# Reshaping an Antibody Surface for a Lysine- and Arginine-Rich Site

The target is gamma-glutamylcyclotransferase from Clostridiaceae; the sequence shown may be one domain of it. The binder is an antibody Fv, with one heavy and one light variable domain. Nothing here is measured: a structure prediction model supplies both the poses and the interface score that decides each outcome, and no assay is involved.

Target sequence: MTQKIFVYGSLMKGFFNYNNYLKDKIKSRKLAKVKGELYHLDNKGYPALLEGDDDVFGELIEIEDFDKNLVSLDTLEGYIEKNSELNEYNRVIKDIKLLDNEKILKAYVYSFNLKNIQNRNAKKTYIPSGSWREYMKVKSKRVI

Starting antibody, heavy and light chains: VH: DVQLQESGPGLVKPSQSLSLTCTVTGYSTDSDYDVNWIRQFPGNKLEWMGYISVYLQFYYNPSLKSRISITRDTSKNQFFLQLNSVTTEDTATYYCAIDDIDSDYWGQGTLVTVSA VL: DIVLTQSPTIMSVSPGEKVTLTCSASSSVDSYGLYWYQQKPGSSPKVWIYSGSNLASGVPARFSGSGSGTSYSLTISSMEAEDAASYFCLQLTVGGGTFGGGTKLELK

Residues are numbered sequentially along each chain shown.

The site poses a mixed chemical problem. The target offers many positive side chains, among them Lys13, Arg29, Arg133, Lys137, Lys139, Lys141 and Arg142. Between them lie negative Glu59 and Glu134, and greasy patches around Leu31, Phe57 and Val143. In the starting model, heavy Asp30, Asp32, Asp34 and Asp99 form salt bridges with the positive groups, while heavy Val54 and Tyr55 cover part of the greasy surface. Each round tests one mutation on the best design so far.

## Round 1: heavy aspartic acid 104 to glutamic acid

Heavy Asp104 sits in CDR-H3 and has no lasting contact with the target. If you make this mutation, predicted binding to the target goes up, so Glu104 is carried forward. The new side chain forms a salt bridge with target Lys141. A likely reason is length: glutamic acid carries the same charge one carbon further out. The loop also resettles, with heavy Ile101 now against target Phe15 and new backbone hydrogen bonds from heavy Ile101 to Arg142 and heavy Asp102 to Ile144. Light Tyr32 gives up its contact with Ser140.

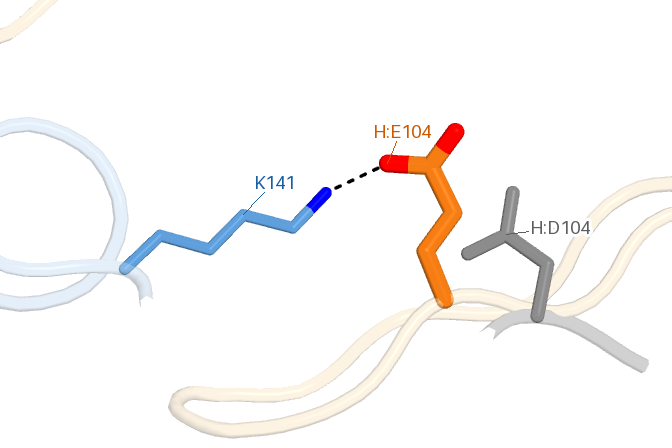
Heavy aspartic acid 104 (gray) to glutamic acid (orange), with target Lys141 in blue. Only one of the repeated predictions is pictured each time, with dashes for its possible hydrogen bonds; the discussion ignores those that don't recur across predictions.

## Round 2: heavy serine 53 to glutamic acid

Heavy Ser53, in CDR-H2, only grazes target Glu134. With glutamic acid in place, predicted binding is weaker than for the best design so far, and serine stays. Glu53 makes only light contact with target Ser131 and Glu134, and a second negative charge beside Glu134 is probably unwelcome. Elsewhere, the salt bridge from heavy Asp99 to Lys141 and the CDR-H3 backbone hydrogen bonds disappear, although light Leu92 now rests on Val138.

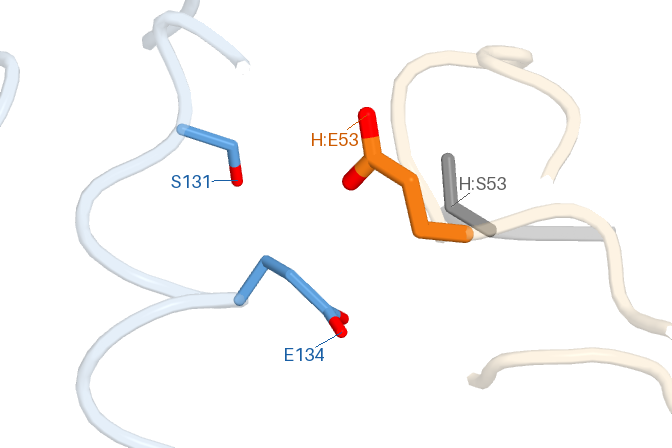
Heavy serine 53 to glutamic acid, with target Ser131 and Glu134.

## Round 3: light leucine 92 to phenylalanine

Light Leu92 is a CDR-L3 residue that lightly touches target Val138. Bottom line on the change to phenylalanine: much poorer binding, as predicted, so leucine is kept. The model does not settle on a trustworthy placement for this variant, so there are no new contacts to interpret. The larger aromatic ring may simply be too bulky here, but that is a guess from size alone.

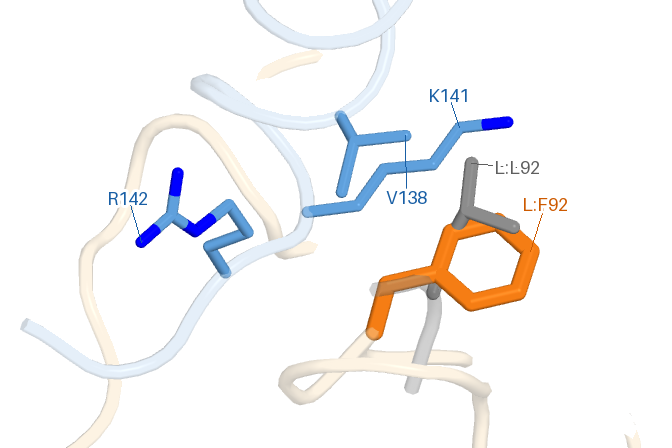
Light leucine 92 to phenylalanine, with target Val138, Lys141 and Arg142.

## Round 4: heavy valine 54 to leucine

Heavy Val54, in CDR-H2, lies against target Leu31 and Arg133. Following its mutation to leucine, predicted binding is essentially unaltered, and valine remains in the design. Leu54 covers the same two residues, as might be expected of one greasy side chain replacing another. The model does lose heavy Asp99's salt bridge with Lys141 and the CDR-H3 backbone hydrogen bonds, yet the overall prediction hardly moves.

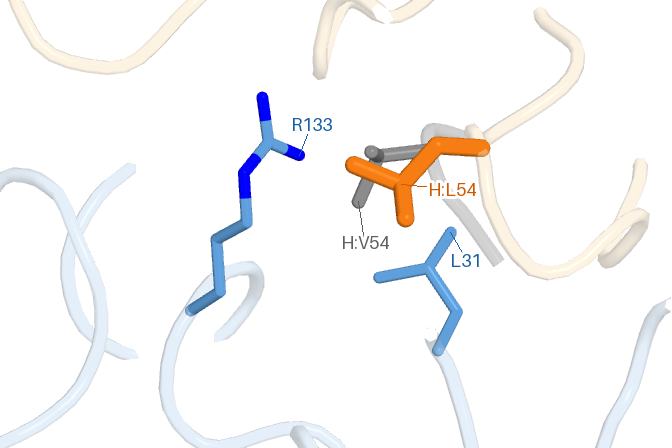
Heavy valine 54 to leucine, with target Leu31 and Arg133.

## Round 5: light leucine 92 to asparagine

This round returns to light Leu92 and its slight contact with target Val138, now testing a polar side chain. If you make the asparagine mutation, predicted binding goes down, and leucine is retained. Asn92 still brushes Val138, but a polar amide is probably a poorer neighbor for valine than leucine is. The CDR-H3 backbone hydrogen bonds to Arg142 and Ile144 are also lost, while heavy Ile101 gains contact with Gly14.

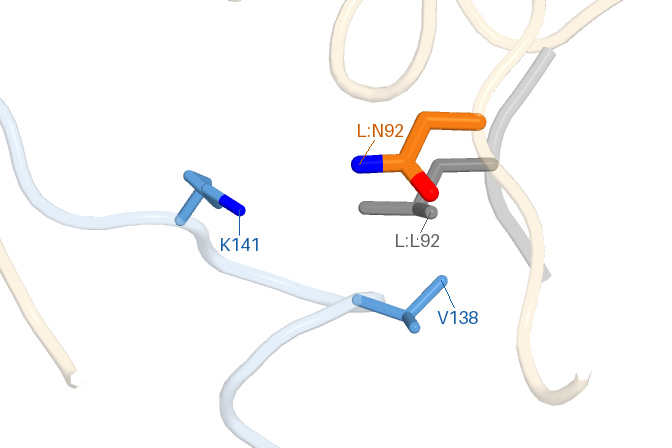
Light leucine 92 to asparagine, with target Val138 and Lys141.

## Round 6: light aspartic acid 30 to threonine

Light Asp30, in CDR-L1, forms a salt bridge with target Lys139. With threonine in place, predicted binding is weaker than for the best design so far, so the aspartic acid stays. Thr30 has no lasting contact with the target. The likely cost is the missing negative charge, since threonine is neutral and cannot pair with lysine in the same way. CDR-H3 also loses its salt bridge to Lys141 and its backbone hydrogen bonds, so the damage may not all be local.

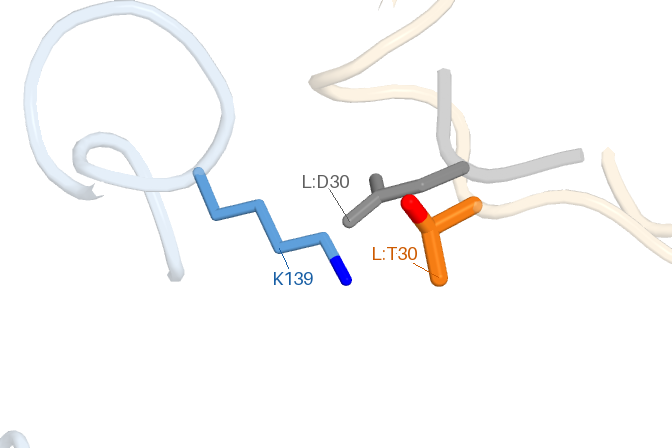
Light aspartic acid 30 to threonine, with target Lys139.

## Round 7: heavy glutamine 57 to tryptophan

Heavy Gln57, in CDR-H2, does two jobs: it lies against target Phe57, and its side chain hydrogen-bonds to the backbone of Ser129. Bottom line on tryptophan: much poorer predicted binding, and glutamine is kept. No reliable pose emerges, so the new contacts are unknown. Tryptophan is far larger than glutamine and may not fit the space, whatever its appeal as a partner for Phe57.

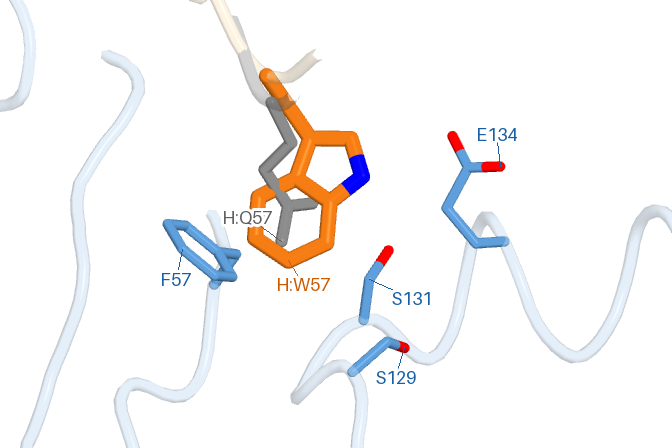
Heavy glutamine 57 to tryptophan, laid onto the earlier design's pose, with target Phe57, Ser129, Ser131 and Glu134.

## Round 8: heavy aspartic acid 34 to lysine

Heavy Asp34, in CDR-H1, has a salt bridge with target Lys137 but also sits near Glu134, which shares its negative charge. Following the mutation to lysine, predicted binding is greatly reduced, so aspartic acid stays. The model again gives no dependable pose. Lysine could in principle suit Glu134, but it would put a positive charge near Lys137, and that repulsion is a plausible cause.

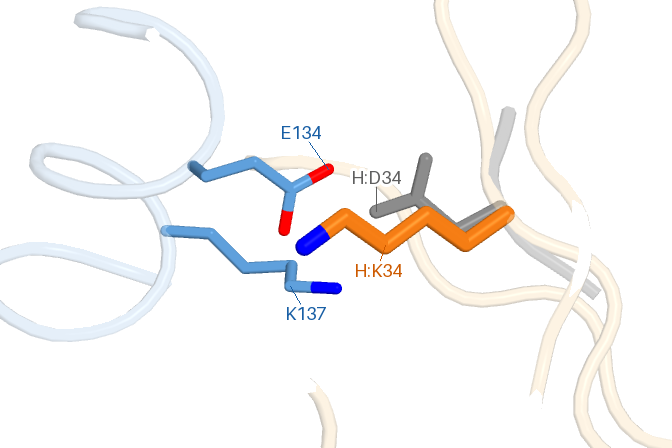
Heavy aspartic acid 34 to lysine, laid onto the earlier design's pose, with target Glu134 and Lys137.

## Round 9: light alanine 56 to serine

Light Ala56, in CDR-L2, rests against target Val143. If you make the serine mutation, predicted binding stays about where it was, and alanine is kept. Ser56 has no lasting target contact, perhaps because its hydroxyl is less at home beside valine. Other contacts are traded: heavy Asp102 gains a backbone hydrogen bond to Arg142 and light Val94 meets Val138, while light Tyr50 leaves Lys141 and the earlier CDR-H3 backbone hydrogen bonds go.

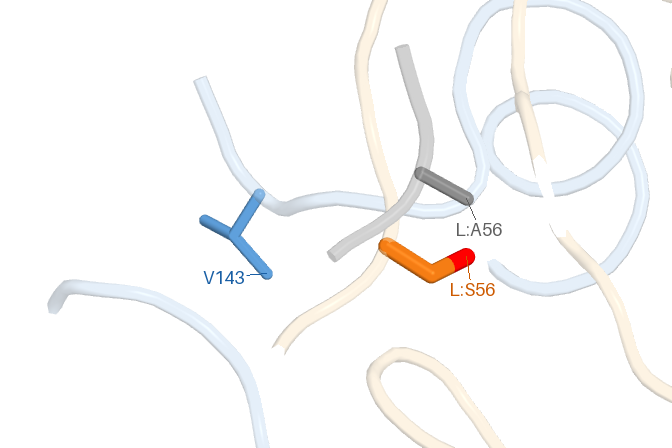
Light alanine 56 to serine, with target Val143.

## Round 10: light glycine 95 to tyrosine

Light Gly95, in CDR-L3, has no side chain beyond a hydrogen and no lasting target contact. With tyrosine in place, predicted binding is far stronger than for the best design so far, and Tyr95 is carried forward. The new ring lightly touches target Pro128 and Ser129. It probably helps by offering aromatic surface where there was none, but so light a touch does not fully explain so large a gain. Heavy Asp99 also closes on Lys137, and light Leu92 on Val138.

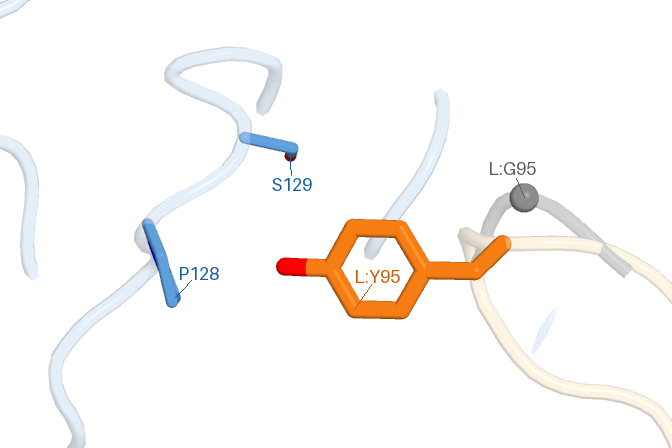
Light glycine 95 to tyrosine, with target Pro128 and Ser129.

## Round 11: heavy tyrosine 33 to aspartic acid

Heavy Tyr33, in CDR-H1, makes no lasting contact with the target. Bottom line on aspartic acid: much poorer predicted binding, so tyrosine stays. Asp33 lightly touches target Arg133, an oppositely charged partner, which makes the result surprising. Contacts are lost elsewhere, from heavy Ile101 to Met136, light Val47 to Val143 and light Ser57 to Ile144. These shifts fit a weaker interface but do not show why this position matters so much.

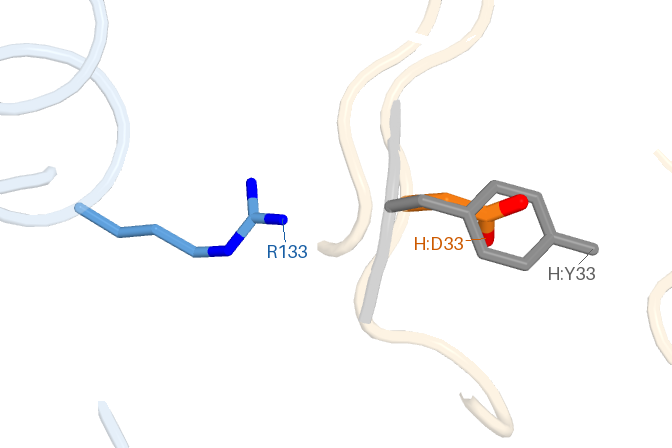
Heavy tyrosine 33 to aspartic acid, with target Arg133.

## Round 12: heavy aspartic acid 99 to glutamic acid

Heavy Asp99, in CDR-H3, lies against target Lys137 and forms salt bridges with both Lys137 and Lys141. Following the mutation to glutamic acid, predicted binding is reduced, and aspartic acid is kept. Glu99 preserves all of those contacts, so charge pairing alone cannot explain the drop. The extra length may disturb the neighbors: heavy Ile101 loses Met136 and its backbone hydrogen bond with Arg142, and light Ser57 loses Ile144.

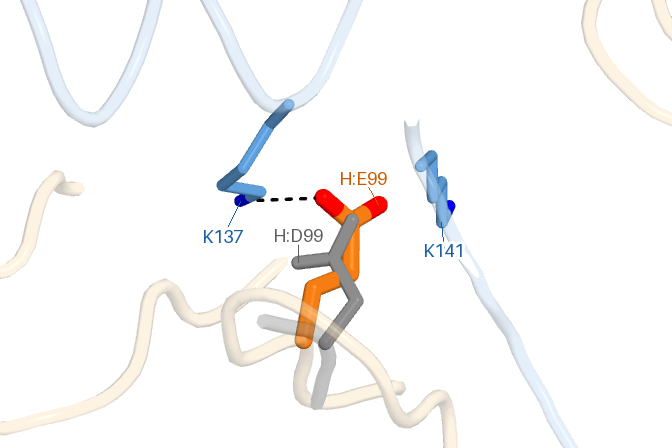
Heavy aspartic acid 99 to glutamic acid, with target Lys137 and Lys141.

## Round 13: heavy aspartic acid 99 to tyrosine

The same CDR-H3 position, with its salt bridges to target Lys137 and Lys141, now receives an aromatic side chain. If you make the tyrosine mutation, predicted binding goes down, and aspartic acid stays again. Tyr99 only skims Lys137, and both salt bridges are gone. The probable reason is the loss of a negative charge between two lysines.

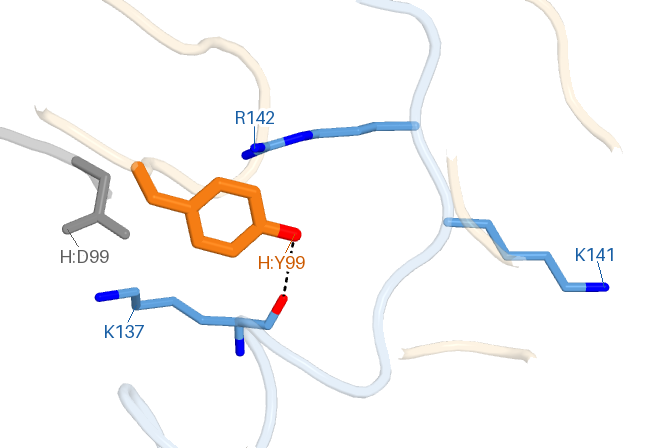
Heavy aspartic acid 99 to tyrosine, with target Lys137, Lys141 and Arg142.

## Round 14: heavy isoleucine 101 to glutamic acid

Heavy Ile101, in CDR-H3, lies against target Phe15 and Met136 and shares a backbone hydrogen bond with Arg142. With glutamic acid in place, predicted binding is far weaker than for the best design so far, and isoleucine is kept. Glu101 gains a salt bridge with Arg133 but gives up all the older contacts. A charged group is likely a poor substitute for a greasy one beside Phe15 and Met136. The salt bridges from heavy Asp99 and Glu104 to Lys141 vanish too.

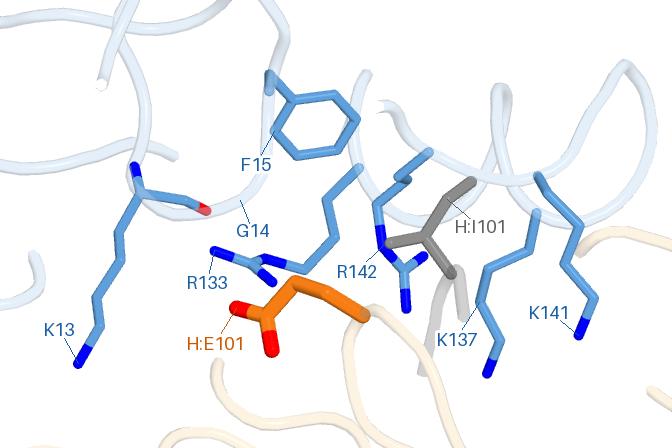
Heavy isoleucine 101 to glutamic acid, with target Lys13, Gly14, Phe15, Arg133, Lys137, Lys141 and Arg142.

## Round 15: heavy serine 53 to threonine

Back in CDR-H2, heavy Ser53 still only grazes target Glu134. Bottom line on threonine: improved predicted binding, so Thr53 is carried forward. The new side chain sits more fully against Glu134. Threonine's extra methyl group probably adds contact without adding the negative charge that glutamic acid brought to this position.

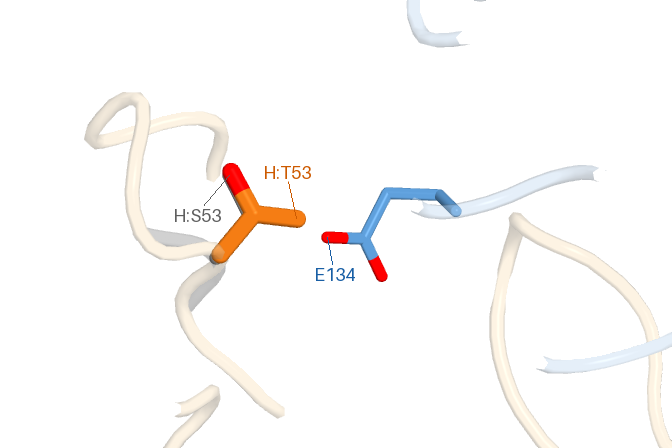
Heavy serine 53 to threonine, with target Glu134.

## Round 16: heavy aspartic acid 102 to glutamic acid

Heavy Asp102, in CDR-H3, lightly touches target Arg142, Val143 and Ile144. Following the mutation to glutamic acid, predicted binding is practically unaltered, and aspartic acid remains. Glu102 rests more firmly on Ile144, as a longer side chain might, but this brings no clear predicted benefit.

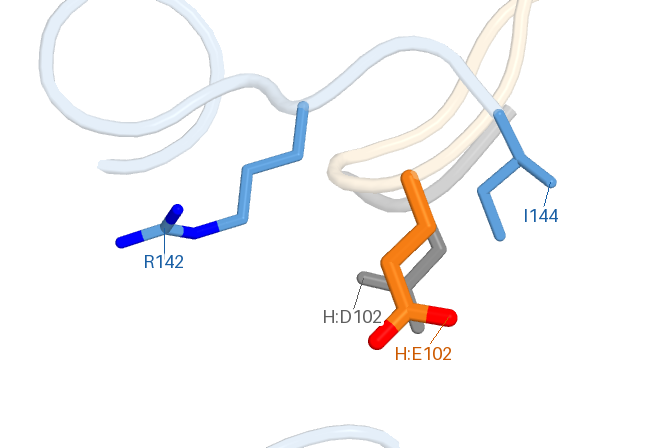
Heavy aspartic acid 102 to glutamic acid, with target Arg142 and Ile144.

## The overall best design

The overall best is the design from round 15, which combines heavy Glu104, light Tyr95 and heavy Thr53. It is predicted to bind far better than the starting antibody.

Final antibody, heavy and light chains: VH: DVQLQESGPGLVKPSQSLSLTCTVTGYSTDSDYDVNWIRQFPGNKLEWMGYITVYLQFYYNPSLKSRISITRDTSKNQFFLQLNSVTTEDTATYYCAIDDIDSEYWGQGTLVTVSA VL: DIVLTQSPTIMSVSPGEKVTLTCSASSSVDSYGLYWYQQKPGSSPKVWIYSGSNLASGVPARFSGSGSGTSYSLTISSMEAEDAASYFCLQLTVYGGTFGGGTKLELK

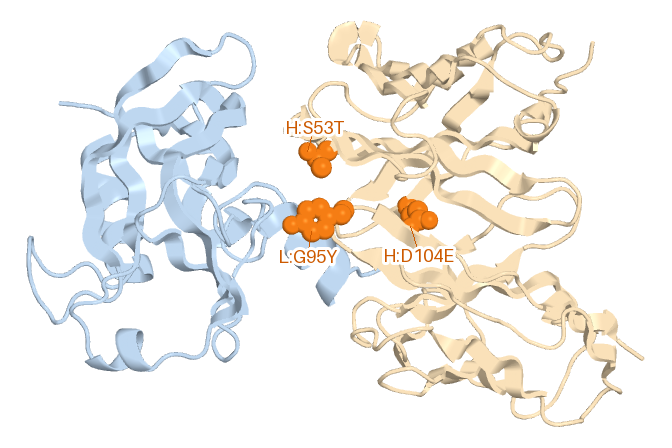
The whole final complex, with the target in pale blue, the binder in pale orange and the side chains that differ from the start as orange spheres.

## What this target wants from a binder

The predictions favor negative side chains facing the target's lysines, each fitted to its position. Heavy 99 prefers aspartic acid over both glutamic acid and tyrosine, whereas heavy 104 does better with glutamic acid, which reaches Lys141. Heavy 34 and light 30 also favor aspartic acid over the single alternative tried at each.

Negative charge is not welcome everywhere. Heavy 53, beside target Glu134, favors small, uncharged threonine over serine, and serine over glutamic acid. Heavy 101 calls for a greasy residue against Phe15 and Met136, even though a glutamic acid there can find Arg133.

Size needs equal care. Light 95 gains most from a tyrosine near Pro128 and Ser129, yet phenylalanine at light 92 and tryptophan at heavy 57 are strongly disfavored. Leucine and glutamine, respectively, are the better choices there. Heavy 33 should stay tyrosine, for reasons the contacts leave open. Heavy 54, heavy 102 and light 56 tolerate the close substitutions tried, so they offer little predicted gain from such small changes.